Designing a helical minibinder against a bacterial HEPN domain

A tyrosine marks this site on the target, a bacterial HEPN domain-containing protein. It sits in a loop, offering a ring for packing and a hydroxyl for hydrogen bonding, with hydrophobic and charged side chains nearby. All structures and changes in binding described here are computed, and none has been checked by measurement.

The target sequence is: MRAATEEWLVSARDDLETITEIVGNPRLTHVVAFHAQQCIEKGCKAILEEREEDIPHIHNLVTLHERAGVSLEADEILDVLDRLNQLYIGARYPGERGLFPEGQPSQEEARQFHRVATQFYERIHQRLKDE

The starting binder, of 94 residues, is: MNELEREVFDIAREAIKEDFKEIKRTAREIAKNEEKAEAFVNAASGGGLEELEEREEMIRMFWFFLNAYSRAKSEDVHDRLEELFDEIVEKMRQ

Computed backbone of the complex, before any changes:
């Protein structure tokens, strides 16, 4: 595994560990979403880095997971990635509460983001160990 | 605004009059077609946003941007949509 690939993975794991510390706090569900988005993005970029591909300057998880060739076996995964994309953009405009169609995540959604980010991280980490 | 840019932007303007399902469907369809996606962001950046007069139209176009963003294929379209988020939010603050 390349040193730069390991740096991406360590940073992704740090996001996941941050979620573990805060997911029980109902006031921080949007922060959970942010770190879940970051974990998945960095994991996908770790795959691209190991392949020695150019790392795109994008945050869009639907495009990134397709380019990295990593997915999960859940039917609803694109909906979760779409929601994380929206919440990532929403974090840039905290004063514009009327802009976001689905609003702040519930605690149940935050726990789902945690599970999905964990599953992506584990799938990516295992793949890069096997390569 | 060229002919394709006007056509695609007008499609977006009609879509934002509809419900969220139609906004989502149309935005994703445009974004998946790179030529249309480029035409859309060119139109929006090139004066199209000034055609939106009501705050509600701007909010609905923001939702259109979000759904195009989630299916944007090229780095150029992705970057330009991120700029368009900033532009439309700034417009709404005026």

The tyrosine is the target's Y93. The binder's fourth and fifth helices cover it and extend over the target's I89, its L99 to P101 loop and its P56 to N60 loop. Each candidate is built on the current lead, initially the starting binder, and compared with it.

H78K, in the binder's fifth helix, gives a poorer predicted binder and is dropped. The histidine packs against the target's I58 and hydrogen-bonds to the backbone of H59, whereas the lysine reaches the target's T63 instead. A compact ring probably fits against this loop better than a flexible, charged chain does.

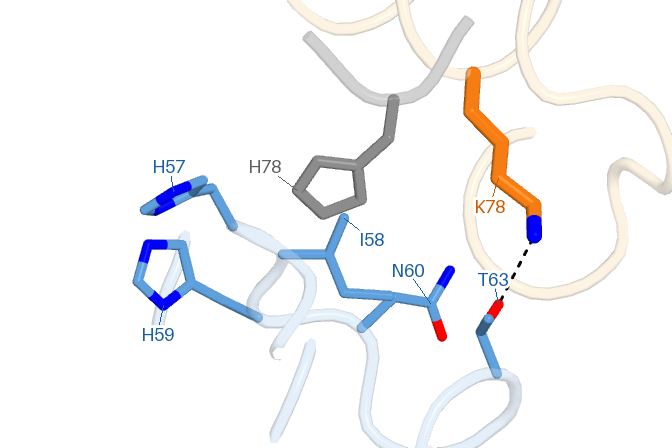
H78K is shown near the target's H57 to N60 and T63, with the old side chain gray, the new one orange and target residues blue. Only one of the repeated predictions is pictured each time, with dashes for its possible hydrogen bonds; the description keeps to bonds found in a majority of the models.

E38R, in the third helix, comes out ahead in the prediction and becomes the current lead. Neither residue has a steady target contact. Elsewhere, the binder's Y69 gains a hydrogen bond to the target's H59 backbone, its S70 one to N85, and its K73 a salt bridge to E66. The charge reversal may act through overall electrostatics or helix positioning, but the contacts do not establish how.

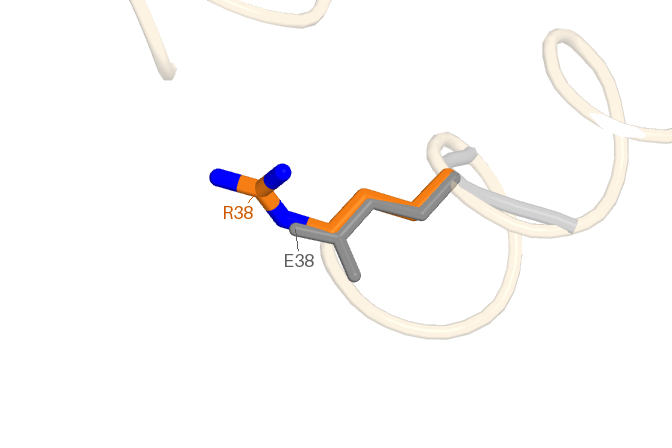
E38R is shown, with no target residue close enough to draw.

F85W, in the fifth helix, is expected to be a much weaker binder and is discarded. Tryptophan packs on the target's I89 and Y93 just as phenylalanine does. However, the binder's S70, A72 and K73 lose polar contacts with the target's N85, N60 and E66, respectively, suggesting that the larger ring displaces other parts of the interface.

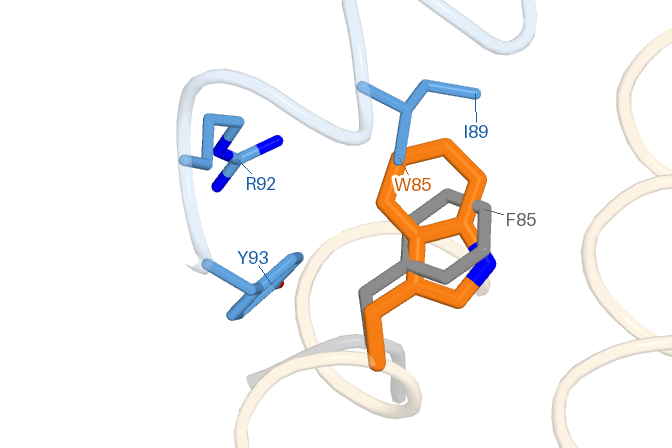
F85W is shown beside the target's I89, R92 and Y93.

Together, E82D and V89Y in the same helix are inferior by the score, and neither is kept. The binder's shorter acid retains the salt bridge to the target's R92 but stops packing against it. Tyrosine at 89 touches the target's Y93 and E96, as valine does. Its bulk may be unwelcome, although the pair does not separate the two effects.

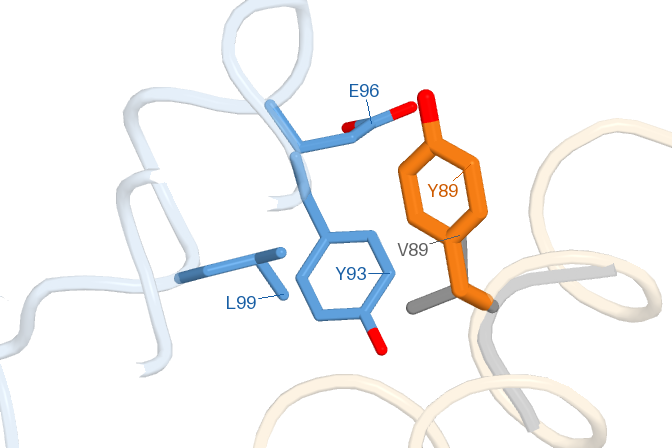
V89Y is shown with the target's Y93, E96 and L99.

With E82S and F85N, the binder falls far behind in the prediction, so the lead stands. Serine replaces the salt bridge to the target's R92 with a hydrogen bond, while asparagine touches the target's Y93 but loses I89. The binder's D86 gains a bridge to R92, apparently without making up for these changes. Either the lost charge or the lost hydrophobic surface could be responsible.

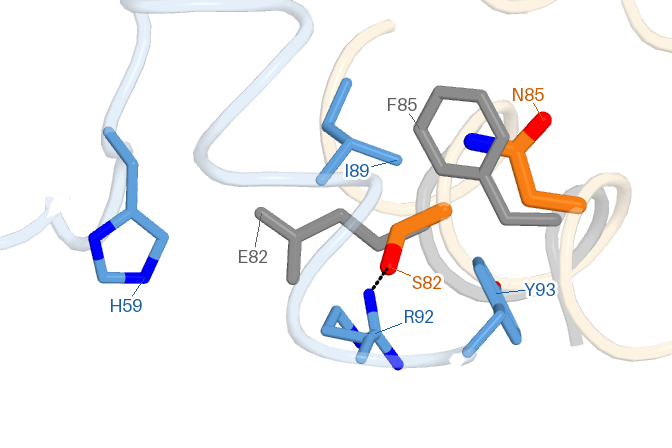
E82S and F85N are shown among the target's H59, I89, R92 and Y93.

V89L makes the binder less likely to bind, by the model, and is set aside. Leucine keeps valine's contacts with the target's Y93 and E96, but the binder's F62 leaves Y93 and its R55 loses the salt bridge to E96. Taken with the tyrosine variant, this suggests little room for anything larger than valine.

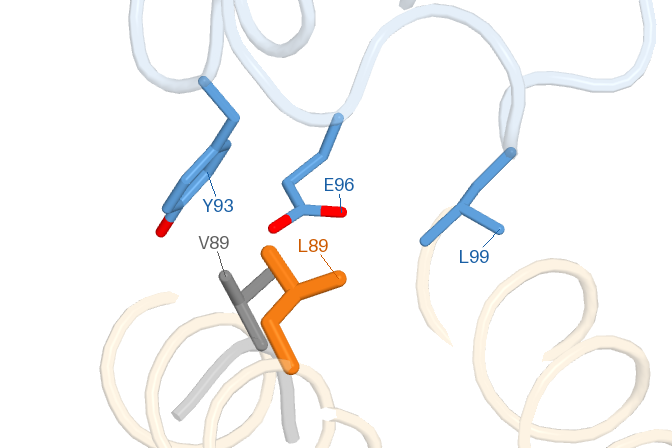
V89L is shown next to the target's Y93, E96 and L99.

S70N, in the fourth helix, leaves predicted binding about level and is not adopted. Asparagine preserves the hydrogen bond to the target's N85 and adds packing on the target's D82, but the backbone bond to N60 disappears, as does the bridge from the binder's K73 to E66. Gains and losses seem to cancel.

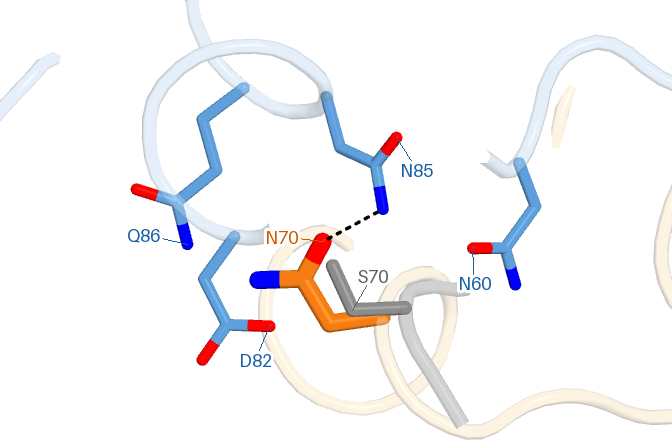
S70N is shown with the target's N60, D82, N85 and Q86.

The combination of R28Q, in the second helix, and D86E, in the fifth, is a poorer predicted binder and goes no further. Glutamine reduces a salt bridge with the target's D82 to a hydrogen bond, though the binder's K24 now pairs with that acid. Glutamate at 86 still hydrogen-bonds to the target's Y93 and packs on it, but the backbone bond to Y93 is lost. The longer side chain may shift the helix, yet neither mutation can be blamed alone.

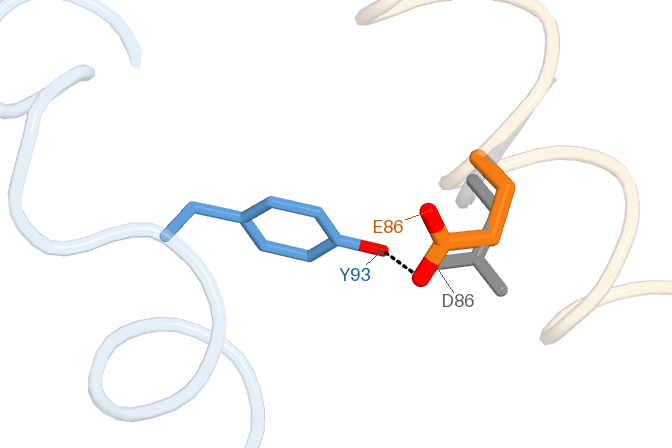
D86E is shown beside the target's Y93.

E82D paired with F85L is far inferior by the score, leaving the lead unchanged. Aspartate again holds the salt bridge to the target's R92. Leucine packs on the target's I89 but no longer on Y93, and the binder's Y69 loses contacts with the target's H59 and N60. The missing aromatic ring is a plausible cause, though this candidate does not isolate it.

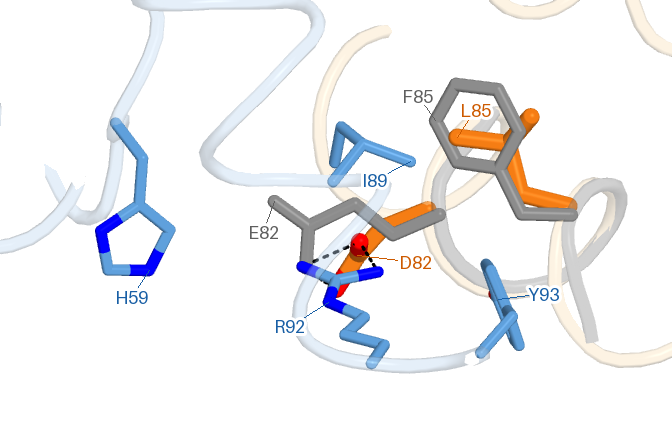
F85L and E82D are shown with the target's H59, I89, R92 and Y93.

R28H combined with E82D is expected to be a stronger binder, and both join E38R in the current lead. Histidine only grazes the target's D82, while the binder's K24 forms salt bridges with both D79 and D82 of the target. The binder's new aspartate stays paired with the target's R92. Removing the arginine may free the acidic patch for lysine, but K24 also moves in with the R28Q pair, which falls behind, so neither mutation can take the credit alone.

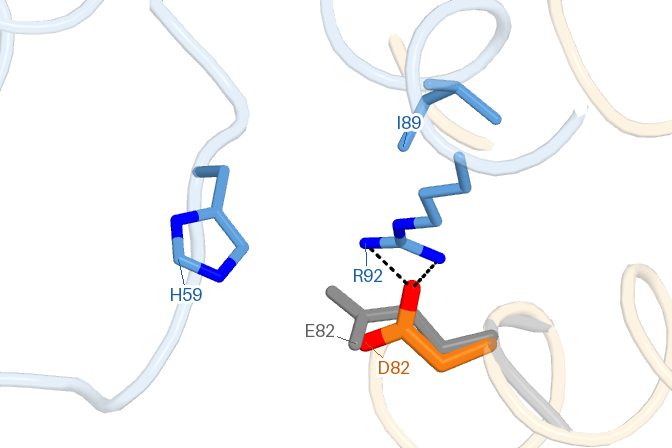
E82D is shown near the target's H59, I89 and R92.

W63L, in the fourth helix, is much less likely to bind, by the model, and is not retained. Tryptophan hydrogen-bonds to the backbone of the target's L99 and packs against P101. Leucine has neither the indole NH nor the broad, flat face, which may explain why the variant cannot be placed reliably on the target.

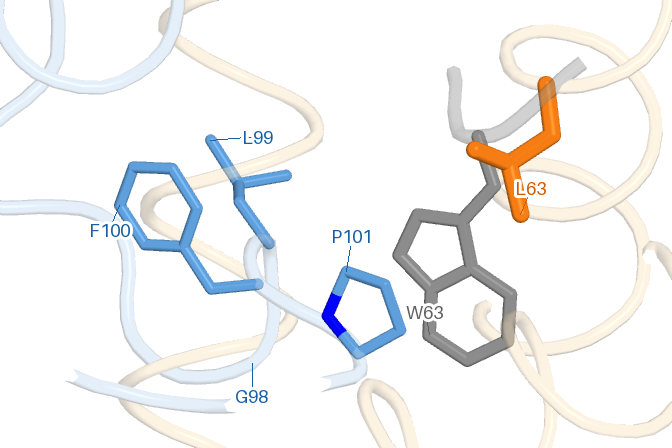
W63L is shown near the target's G98, L99, F100 and P101, with the variant laid onto the earlier design's pose.

D86G comes out behind in the prediction, and the aspartate stays. Glycine keeps the backbone hydrogen bond to the target's Y93 but cannot make the side-chain bond, and the binder's F62 also loses Y93. Glycine tends to loosen helices as well. With the glutamate variant, this suggests that aspartate has a suitable reach for this position.

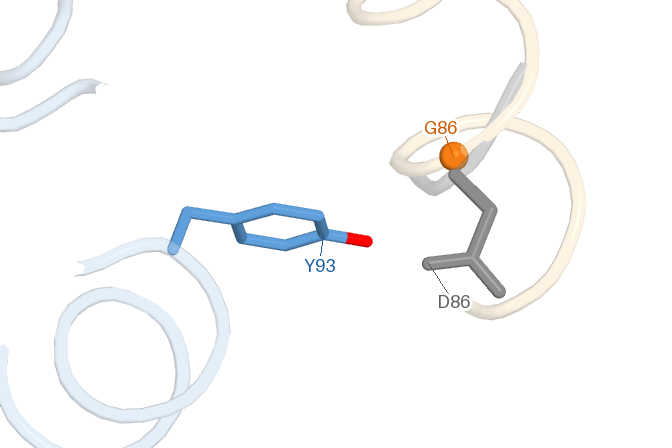
D86G is shown next to the target's Y93.

F85L on its own yields a much poorer predicted binder and is rejected. As before, leucine touches the target's I89 and loses Y93. The lead already carries E82D, so the loss here belongs to the leucine, supporting the inference that this position needs a ring that spans both target residues.

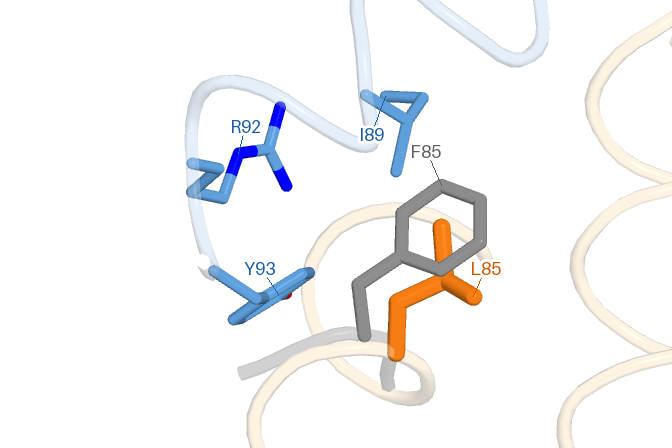
F85L is shown with the target's I89, R92 and Y93.

The mutation A72E, in the loop between the fourth and fifth helices, is far inferior by the score and is left out. The alanine's backbone hydrogen-bonds to the target's N60 and T63, whereas the variant has no dependable modelled position. Glutamate may crowd this close approach or be repelled by the target's nearby E66.

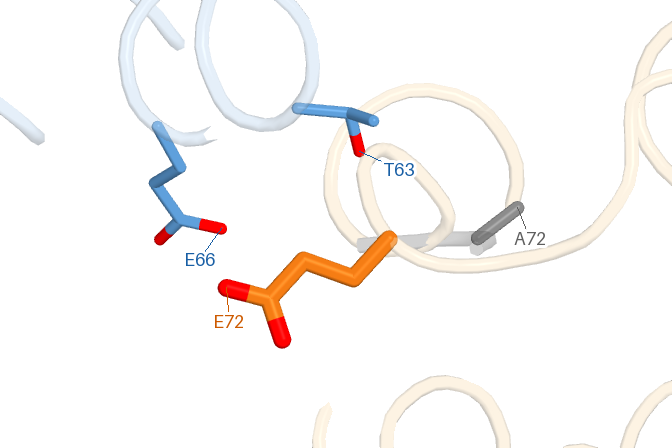
A72E is shown near the target's T63 and E66, with the variant laid onto the earlier design's pose.

A candidate carrying F85A and V89L is expected to be a far weaker binder, and the lead is retained. Alanine loses the target's I89 and scarcely reaches Y93, while leucine touches Y93 but not E96. The extra bulk at 89 does not appear to replace the missing ring, consistent with the earlier results at both positions.

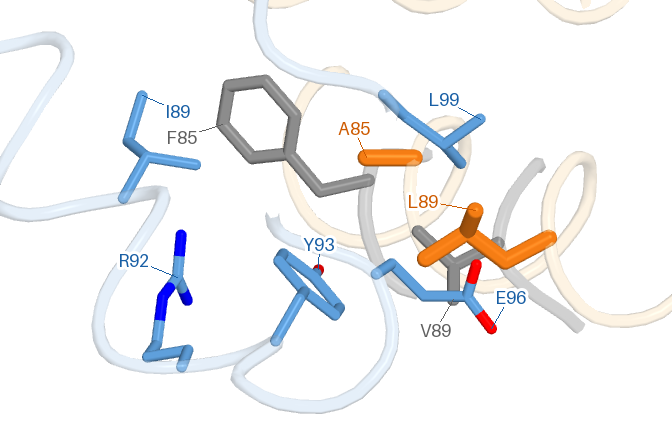
V89L and F85A are shown among the target's I89, R92, Y93, E96 and L99.

F20E, in the second helix, and K73S, in the loop after the fourth, together come out behind in the prediction and are not kept. Glutamate still lies against the target's P101, although a charged group is a less natural partner for proline than an aromatic ring. The lysine only brushes the target's T63 and E66, and serine brushes T63 alone. These small contact changes do not settle which mutation matters.

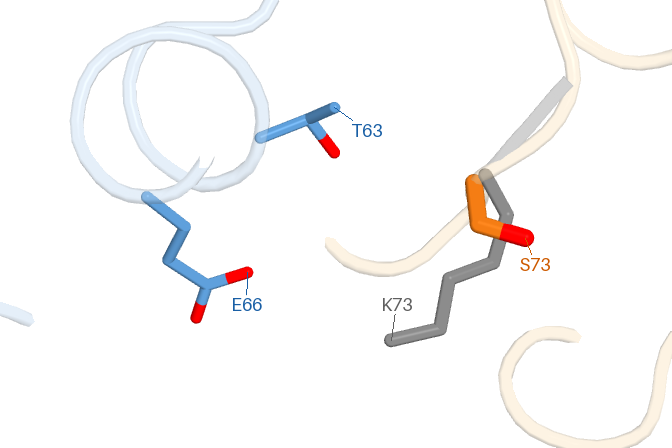
K73S is shown beside the target's T63 and E66.

The best design overall carries R28H, E38R and E82D. It is far superior to the starting binder by the score, and its predicted interface is confident.

Its sequence is: MNELEREVFDIAREAIKEDFKEIKRTAHEIAKNEEKARAFVNAASGGGLEELEEREEMIRMFWFFLNAYSRAKSEDVHDRLDELFDEIVEKMRQ

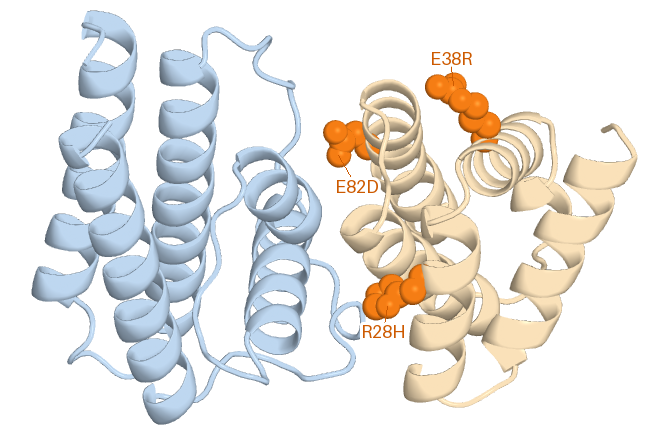
The final complex is shown with the target pale blue, the binder pale orange and the side chains that differ from the start as orange spheres.

The predictions favor a closely fitted hydrophobic center on this target. The binder's F85 spans the target's I89 and Y93, and larger, smaller and polar replacements all fare much worse. Beside it, the target's Y93 is best served by a compact valine at binder position 89 and a hydrogen-bonding aspartate at 86. The target's L99 to P101 loop calls for tryptophan at binder position 63, while the loop around its N60 suits histidine at 78 and a small residue such as alanine at 72. Serine and asparagine are about equally acceptable at binder position 70.

Around this center, the favored design matches charges: an acid at binder position 82 for the target's R92, the binder's K24 for the target's D79 and D82, and the binder's R55 and R93 for the target's E96. Arginine is also favored at binder position 38, despite having no steady contact. The predictions argue against removing the rings at binder positions 63, 78 and 85, adding bulk at 85 or 89, and placing glutamate at 72.